The surface that the binder covers is mostly greasy, with charge around its edge. A phenylalanine and a methionine on one helix, a leucine on another and a nearby tryptophan supply much of the nonpolar area. Around them lie a loop with two neighbouring aspartates, an arginine, a further aspartate, and a polar stretch running from a serine through an arginine to a proline. The target is an ASCH domain-containing protein from an Elusimicrobiota bacterium, and the sequence shown may be one domain of it. The binder is an 83-residue minibinder that meets this surface with two of its helices and the loop joining them. All structures and binding effects described here were computed by models; none was measured in an experiment.

Target sequence: MSASPLRPYRIGWYGDDGLGERLIQSVLSGRKTATAAPSYDPQEGAEGELLSLVDKGGKARGTLRITAVEFRPFSSFDEALAAKLGAPLADIKAMTSFANSRPIGPDEEMRVTYFELVP

Binder sequence at the outset: SKREEEINKKLRELEEKLKKLKEELENRPPSEEELEKILEELEKIKNAVIRHVGFDVVGSPEFKAAAEAFFEAMELFRKKMRQ

Backbone model:
Amino acid sequence: MSASPLRPYRIGWYGDDGLGERLIQSVLSGRKTATAAPSYDPQEGAEGELLSLVDKGGKARGTLRITAVEFRPFSSFDEALAAKLGAPLADIKAMTSFANSRPIGPDEEMRVTYFELVP
Amino acid sequence: SKREEEINKKLRELEEKLKKLKEELENRPPSEEELEKILEELEKIKNAVIRHVGFDVVGSPEFKAAAEAFFEAMELFRKKMRQ
């Protein structure tokens, strides 16, 4: 039985030469161990799943294992979660709103996906 | 600082472009082709604004104004798409 290629997984929102690459570098360094999106976001991962972290051009940058998935309201985000998301809480809130092209309200159900980089 | 001042100037320029796009959306019902072009411009502006988030300027009035203008333009665009 031949192995299938790992499904691609994008971390963060990509502009051109800035935020997206910094988020990838945070994942590769181990500083970023979670990502968050509204619960309806189509990019899902399951606990235990192996995924290929890809950049804007689709180039594989590393392999991730999903370690947990949780759902919580946006207002529940705190500095401890923000640290796992890779930025101060205020930046996380601003980036989340921009990634979704609208202000994210306090009651919005968010999917938080936790992961680790596989050596 | 000079770097912060330059970023804020760029943000004000982007806010001005957003105001013009809002006027285009409001002046008359846009065609499907016009809506596609406006979305492309909105996405270019989104990319330009978010570029500056990673430079610790999220708290500036210029960033907040550009963000608000972008969200307003996007909401108006969504309303026009539903018509």

In the starting model, the binder's second helix contributed Lys46, Asn47, Val49 and Ile50, the loop contributed Val53, and the third helix contributed Phe63, Ala67, Phe70, Phe71, Met74 and Arg78. Most of these met the target's Phe98 or Ser101. Each step below mutated the parent sequence, meaning the best design up to that point.

The first step was K46V, in the second helix. The binder's Lys46 lay against the target's Trp13 and Phe98 and hydrogen-bonded to Ser101. The K46V mutant was predicted to bind the target far less avidly than the parent sequence, which therefore stayed as it was. The model gave no reliable placement for Val46, so its new contacts are unknown. A likely reason is that valine's side chain cannot hydrogen-bond, so the link to Ser101 could not be kept.

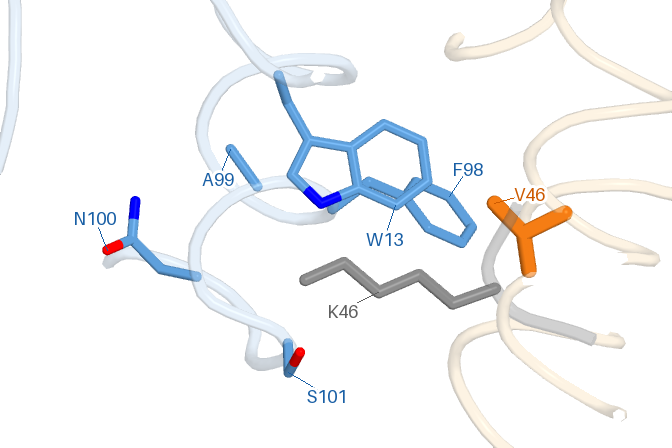
Close-up of K46V laid onto the earlier design's pose, with the old side chain gray, the new one orange and the target's residues, including Trp13, Phe98 and Ser101, blue. Here and below, any dashes link polar atoms that lie close in one sampled model; the text goes by what most predictions agree on, which may be fewer bonds.

The next step combined three mutations: V49I and I50M in the second helix, and F55R in the loop. Val49 touched the target's Phe98, Ile50 touched Trp13, Leu19 and Phe98, and Phe55 had no steady contact. The binder with V49I, I50M and F55R was expected to bind the target more avidly than the parent sequence, and all three mutations were carried forward. Ile49 kept its contact with Phe98, while Met50 now met Tyr14, Leu19 and Phe98. Arg55 came near the target's Arg22, a pairing of like charges that should not help by itself. The longer nonpolar side chains may have suited the greasy surface better, but the three mutations were not separated, so none can be credited alone.

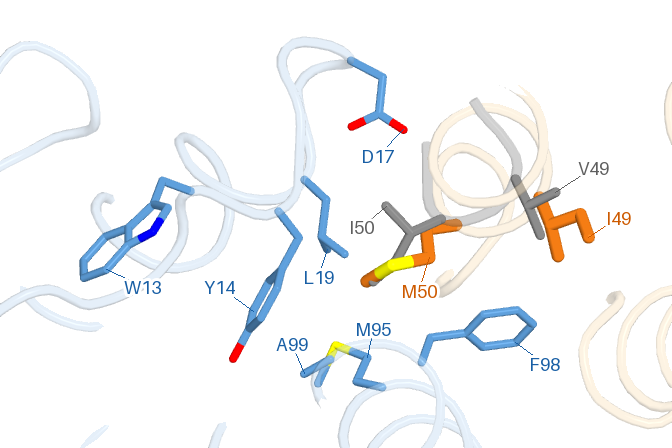
Close-up of V49I and I50M, with the target's Tyr14, Leu19 and Phe98 among the residues drawn.

M50W followed. In the new parent sequence, Met50 rested on the target's Tyr14, Leu19 and Phe98. Variant M50W, modelled against the target, gave a predicted loss in affinity, and Met50 was kept. Trp50 touched Trp13, Leu19, Met95 and Phe98, which is no smaller a set of neighbours. Elsewhere, Lys46 gained a hydrogen bond to the backbone of Phe98, but the hydrogen bond from the backbone of the binder's Val53 to Arg22 disappeared, and Arg55 was no longer close to Arg22. The bulk of tryptophan may have disturbed the neighbouring loop, at more cost than its extra contacts repaid.

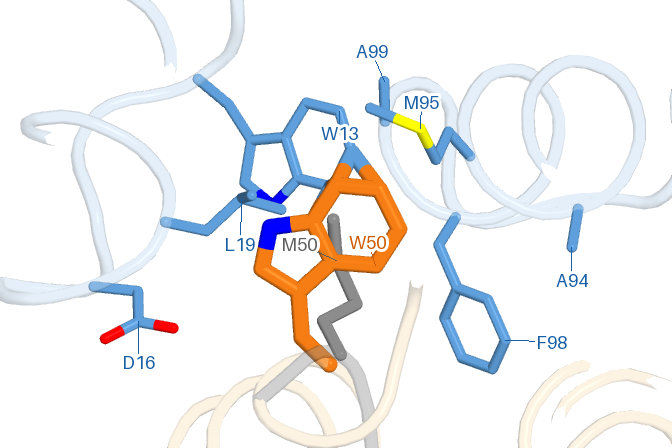
Close-up of M50W, with the target's Trp13, Leu19, Met95 and Phe98 among the residues drawn.

I45V changed a second-helix residue that had no steady contact with the target. The predicted affinity for I45V showed no real departure from the parent sequence, and Ile45 was retained. Val45 made no steady contact either. Exchanging one nonpolar side chain for a slightly smaller one, away from the target, probably left the interface much as it was.

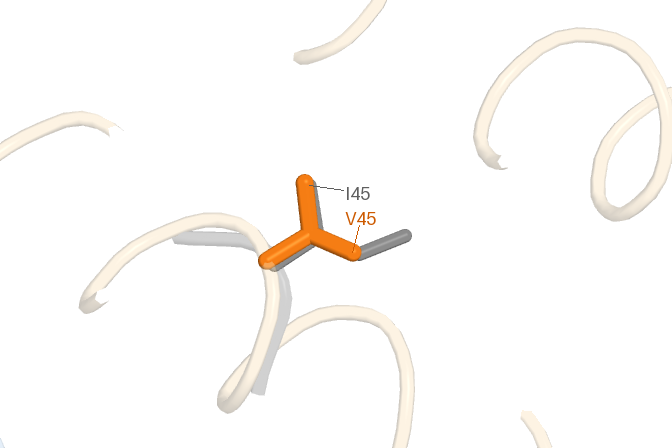
Close-up of I45V, where no target residue is close enough to be drawn.

Another step joined K46A in the second helix, V58H in the loop and F71L in the third helix. Lys46 touched the target's Phe98 and hydrogen-bonded to Ser101, and Val58 lay against Ala90. Phe71 had the broadest reach of the three, meeting Ser97, Phe98, Ser101, Arg102 and Pro103. The mutant carrying all three was predicted to bind the target far less avidly than the parent sequence, so none was carried forward. No dependable pose came out of the modelling, and the new contacts cannot be described. Together the mutations removed a charged, hydrogen-bonding side chain and an aromatic ring and put a polar group in place of a greasy one; any of these could have hurt, and the step does not say which did.

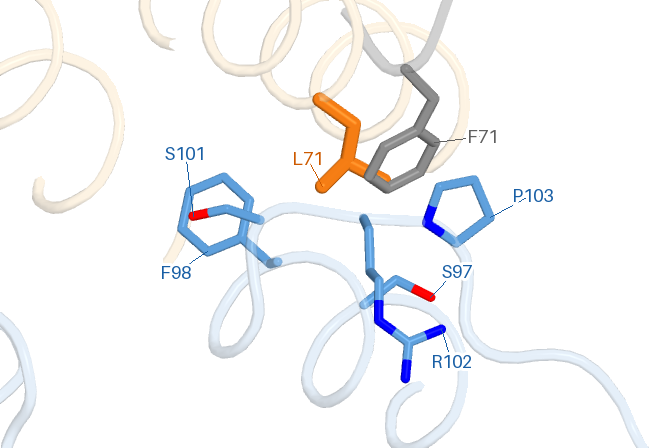
Close-up of F71L, with the target's Ser97, Phe98, Ser101, Arg102 and Pro103 drawn.

G54S, A67V and F71E were then made together. Gly54, in the loop, only grazed the target's Asp91. Ala67, in the third helix, sat against Phe98, and Phe71 still covered the stretch from Ser97 to Pro103. The binder with these three mutations was expected to bind the target far less avidly than the parent sequence, which remained unchanged. Again the model could not place the variant with confidence. F71E is a plausible contributor, since it replaces a large nonpolar ring with a charge, but the other two mutations may also have played a part.

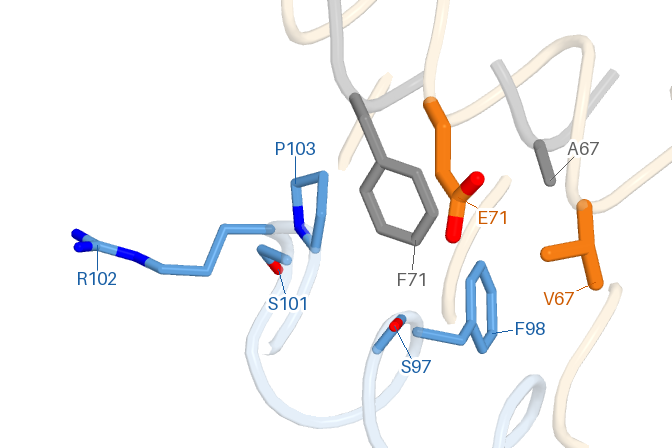
Close-up of A67V and F71E, with the target's Phe98, Ser101, Arg102 and Pro103 among the residues drawn.

N47W came next, in the second helix, where Asn47 lay against the target's Gly15. Variant N47W, modelled against the target, showed no predicted change in affinity to speak of, and Asn47 stayed in the parent sequence. Trp47 kept Gly15 and added contacts with Tyr14 and Leu19. At the same time, the hydrogen bond from Val53's backbone to Arg22 was lost, and Arg55 moved out of range of Arg22. The added aromatic contact and the lost hydrogen bond may roughly have cancelled out.

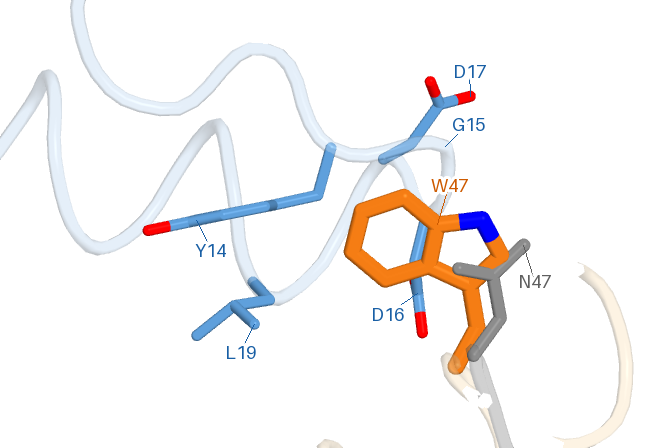
Close-up of N47W, with the target's Tyr14, Gly15 and Leu19 among the residues drawn.

F71W tested the third-helix aromatic on its own. Phe71 touched the target's Ser97, Phe98, Ser101, Arg102 and Pro103. The predicted affinity for F71W was a decline from the parent sequence, and Phe71 was kept. Trp71 met exactly the same five residues, so the contacts do not explain the result. The larger ring system may simply fit less comfortably in the same place.

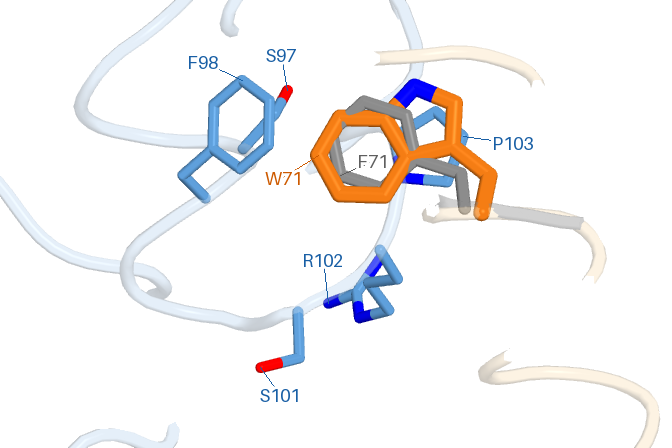
Close-up of F71W, with the target's Ser97, Phe98, Ser101, Arg102 and Pro103 drawn.

The following step paired I49L in the second helix with F70H and F71E in the third. Ile49 touched the target's Phe98, Phe70 touched Phe98 and Ser101, and Phe71 covered its usual five residues. The triple mutant was predicted to bind the target far less avidly than the parent sequence, and all three mutations were dropped. The model offered no trustworthy pose. Two neighbouring nonpolar rings had been replaced by polar or charged groups, which probably suits the greasy area around Phe98 poorly, though the shares of the three mutations cannot be told apart.

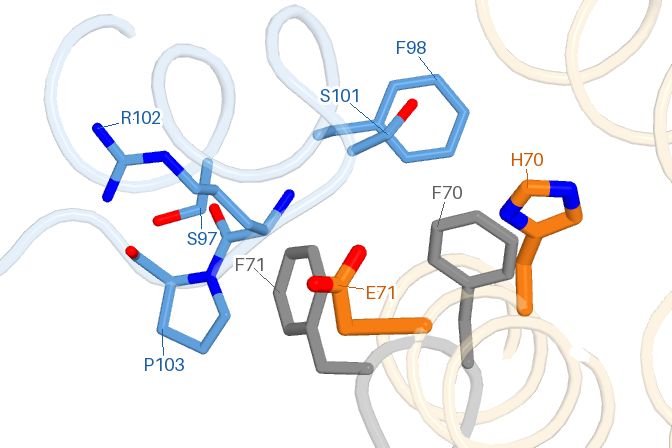
Close-up of F70H and F71E, with the target's Phe98, Ser101, Arg102 and Pro103 among the residues drawn.

V53E moved attention to the loop. Val53 lay against the target's Asp91 and Met95, and its backbone hydrogen-bonded to Arg22. The binder with V53E was expected to bind the target far less avidly than the parent sequence, so Val53 remained. Glu53 did form a salt bridge with Arg22 and still touched Met95, but the contact with Asp91 and the backbone hydrogen bond were gone. A negative charge is likely to be unwelcome near Asp91, and the new salt bridge apparently did not make up for it.

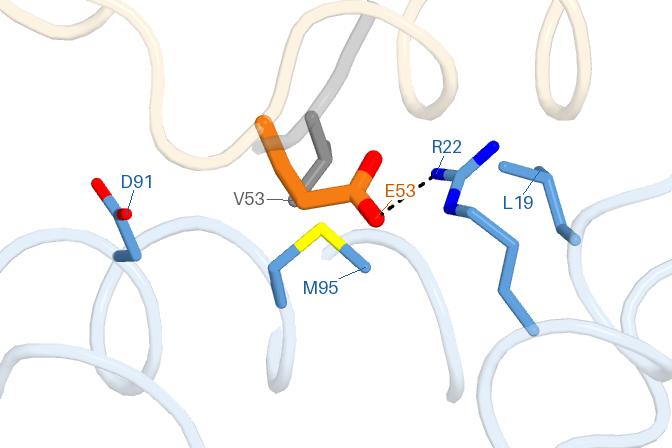
Close-up of V53E, with the target's Leu19, Arg22, Asp91 and Met95 drawn.

V53I then took the same loop position, with the same starting contacts to Asp91, Met95 and Arg22. Variant V53I, modelled against the target, gave a predicted gain in affinity, and Ile53 joined the parent sequence. Ile53 kept Asp91 and Met95 and reached Ala94 as well. The extra nonpolar bulk probably filled this greasy spot more fully.

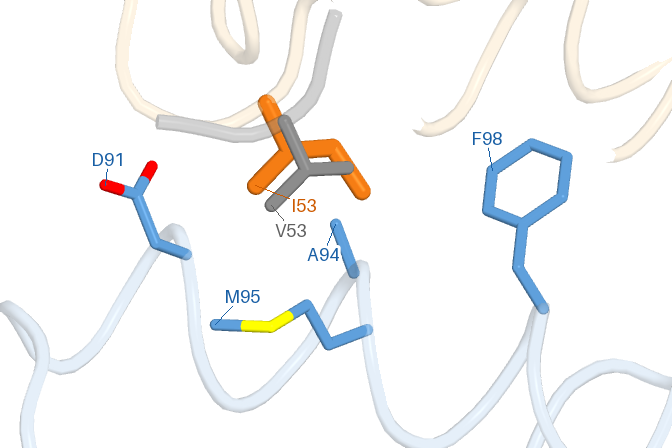
Close-up of V53I, with the target's Asp91, Ala94, Met95 and Phe98 drawn.

K46I, I53V and F70M were tried together. Lys46 touched the target's Phe98 and hydrogen-bonded to Ser101, Ile53 met Asp91, Ala94 and Met95, and Phe70 met Phe98 and Ser101. The predicted affinity for this combination was a very large decline from the parent sequence, and nothing was carried forward. No confident placement was available for the new side chains. Losing Lys46's polar link to Ser101 may have contributed, but the step cannot separate that from the smaller residue in the loop or the missing ring at position 70.

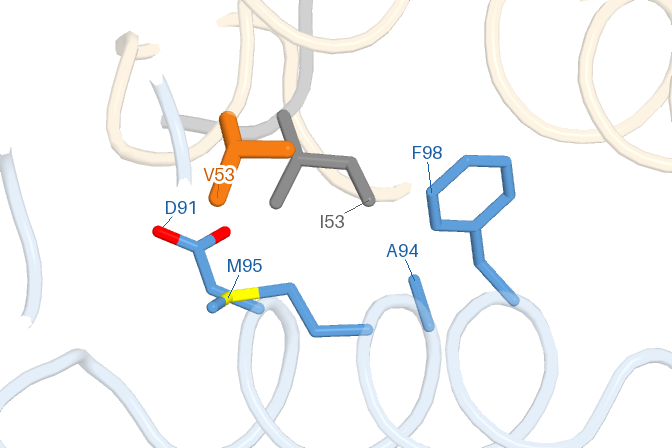
Close-up of I53V, with the target's Asp91, Ala94, Met95 and Phe98 drawn.

D56T altered a loop residue of the binder that had no steady contact with the target. The D56T mutant was predicted to bind the target more avidly than the parent sequence, and Thr56 was carried forward. Thr56 made no steady contact either. The differences appeared nearby, where the binder's Arg51 formed a salt bridge with the target's Asp16 and Arg55 formed one with Asp17. Removing a negative charge from the binder may have favoured these pairings with an acidic part of the target, although that link is only inferred.

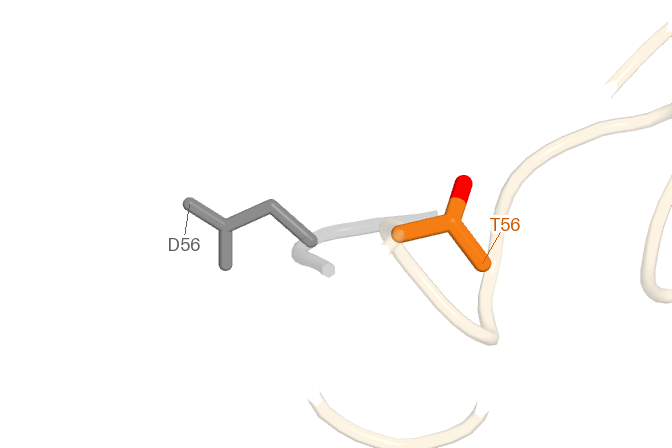
Close-up of D56T, where no target residue is close enough to be drawn.

I53V, R55S and F63L formed the next combination. Ile53 touched the target's Asp91, Ala94 and Met95 and hydrogen-bonded to Arg22 through its backbone. Arg55 held a salt bridge with Asp17 while lying near the like-charged Arg22, and Phe63, in the third helix, touched Phe98. The binder with these mutations was expected to bind the target far less avidly than the parent sequence, which was kept. Val53 now met Ala94 and Phe98, while Ser55 and Leu63 had no steady contact. Arg51 paired with Asp17, but the binder's Val58 lost its contacts with Ala90 and Ala94. Serine's lack of charge accounts for the missing salt bridge at position 55; how much each mutation cost remains open.

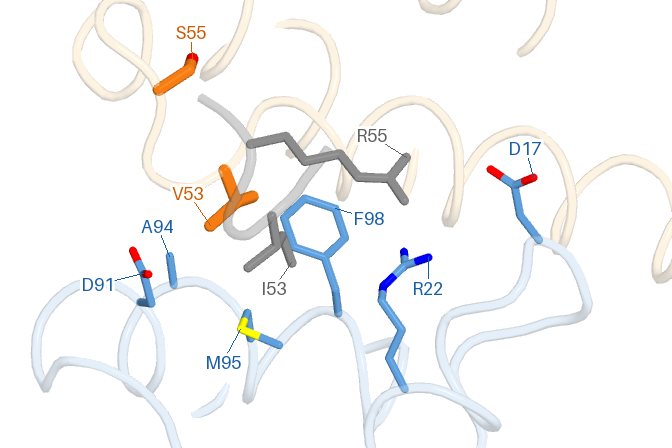
Close-up of I53V and R55S, with the target's Asp17, Arg22, Asp91, Ala94 and Met95 among the residues drawn.

V58K put a charge at a loop position where Val58 had rested on the target's Ala90 and Ala94. Variant V58K, modelled against the target, gave a large predicted loss in affinity, so Val58 stayed. Lys58 formed a salt bridge with Asp91, and Ile53 gained a contact with Phe98. Against that, Arg51 exchanged its salt bridge with Asp16 for one with Asp17, and Arg55 lost its own with Asp17. A charged side chain is probably a poor replacement for a small greasy one beside two alanines, even with an aspartate in reach.

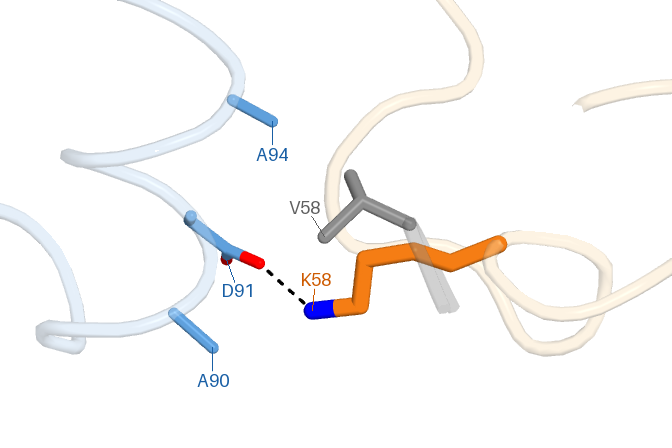
Close-up of V58K, with the target's Ala90, Asp91 and Ala94 drawn.

I53A trimmed the loop residue that touched the target's Asp91, Ala94 and Met95 and hydrogen-bonded to Arg22 through its backbone. The predicted affinity for I53A was again a very large decline from the parent sequence, and Ile53 was retained. Ala53 did little more than brush Asp91. Arg55's salt bridge with Asp17 and Val58's contact with Ala90 also vanished. The small alanine side chain probably left much of the nonpolar contact unmade.

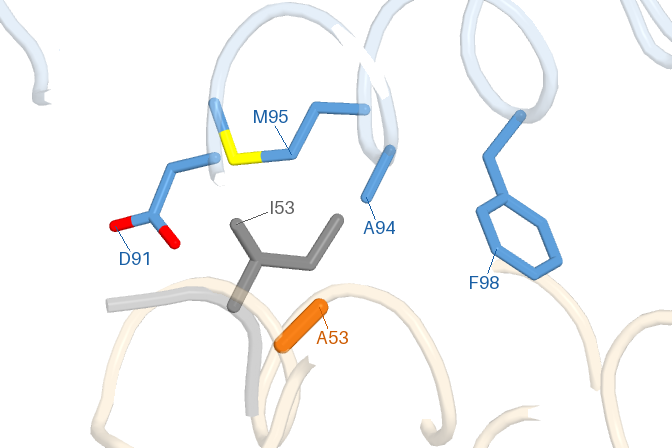
Close-up of I53A, with the target's Asp91, Ala94, Met95 and Phe98 drawn.

I53L replaced the same isoleucine, with the same contacts, by a residue of equal size but different branching. The I53L mutant was predicted to bind the target far less avidly than the parent sequence, and Ile53 held its place. Leu53 still touched Ala94 and Met95, but the contact with Asp91 and the backbone hydrogen bond to Arg22 were gone, as were Arg55's salt bridge with Asp17 and Val58's contact with Ala94. Since size and greasiness were matched, the shape of the side chain probably matters here.

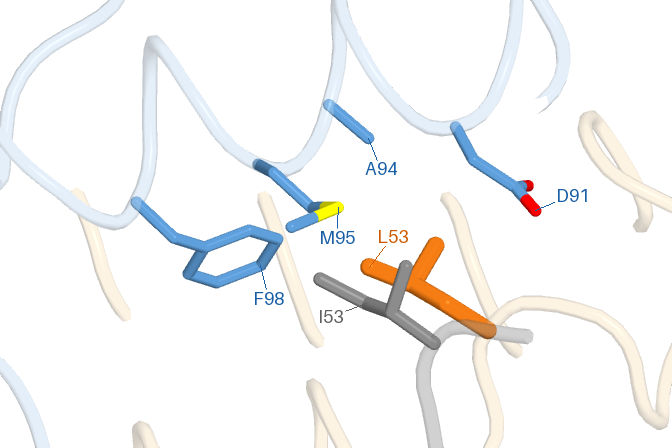
Close-up of I53L, with the target's Asp91, Ala94, Met95 and Phe98 drawn.

The best design overall was therefore the parent sequence carrying V49I, I50M, V53I, F55R and D56T. It was predicted to bind far more avidly than the starting design, with a confidently modelled interface.

Sequence of the best design: SKREEEINKKLRELEEKLKKLKEELENRPPSEEELEKILEELEKIKNAIMRHIGRTVVGSPEFKAAAEAFFEAMELFRKKMRQ

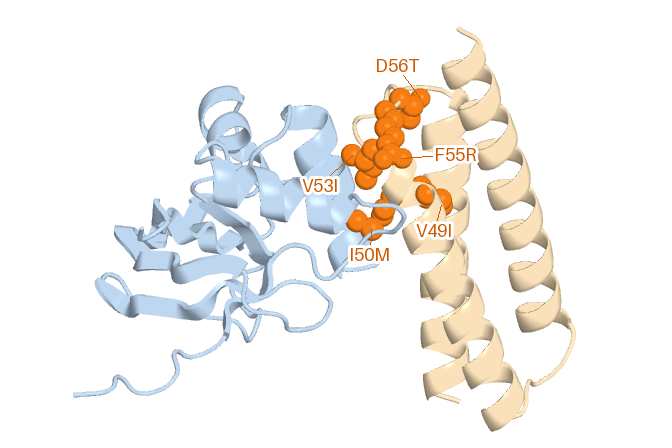
The whole final complex, with the target pale blue, the binder pale orange and the side chains that differ from the start shown as orange spheres.

For this target, the predictions favor a binder that surrounds Phe98 with nonpolar side chains and places a few polar or positive ones where they have partners. In the second helix, Lys46 is worth keeping for its hydrogen bond to Ser101: valine alone was predicted to be far worse, and alanine and isoleucine fared no better in combinations. Position 50 favors methionine over tryptophan, while its advantage over isoleucine, like that of Ile49 over valine, was seen only in a joint change. Position 47 seems tolerant, since asparagine and tryptophan came out about equal.

The loop is more exacting. Position 53 favors isoleucine: valine was predicted to be weaker, alanine and leucine much weaker, and glutamate did badly even against valine. Position 58 should stay small and nonpolar beside Ala90 and Ala94, and lysine is best avoided there. Arginines at 51 and 55 suit the acidic pair Asp16 and Asp17, though position 55 was only ever changed along with others. Threonine is preferred to aspartate at 56, despite touching nothing.

In the third helix, Phe71 is the side chain to protect. Tryptophan was predicted to be weaker there even with the same contacts, and leucine and glutamate appeared only in combinations that did far worse. Phe63, Ala67 and Phe70 also touch Phe98, and the combinations that altered them did badly, but their individual importance is unproven. Met74 against Ser101, and Arg78 with its hydrogen bond to that residue's backbone, were never varied, so keeping them is simply the cautious choice. The broader lesson is that a new salt bridge or a longer list of contacts did not guarantee a better prediction, particularly when it came at the expense of a well-fitted nonpolar side chain.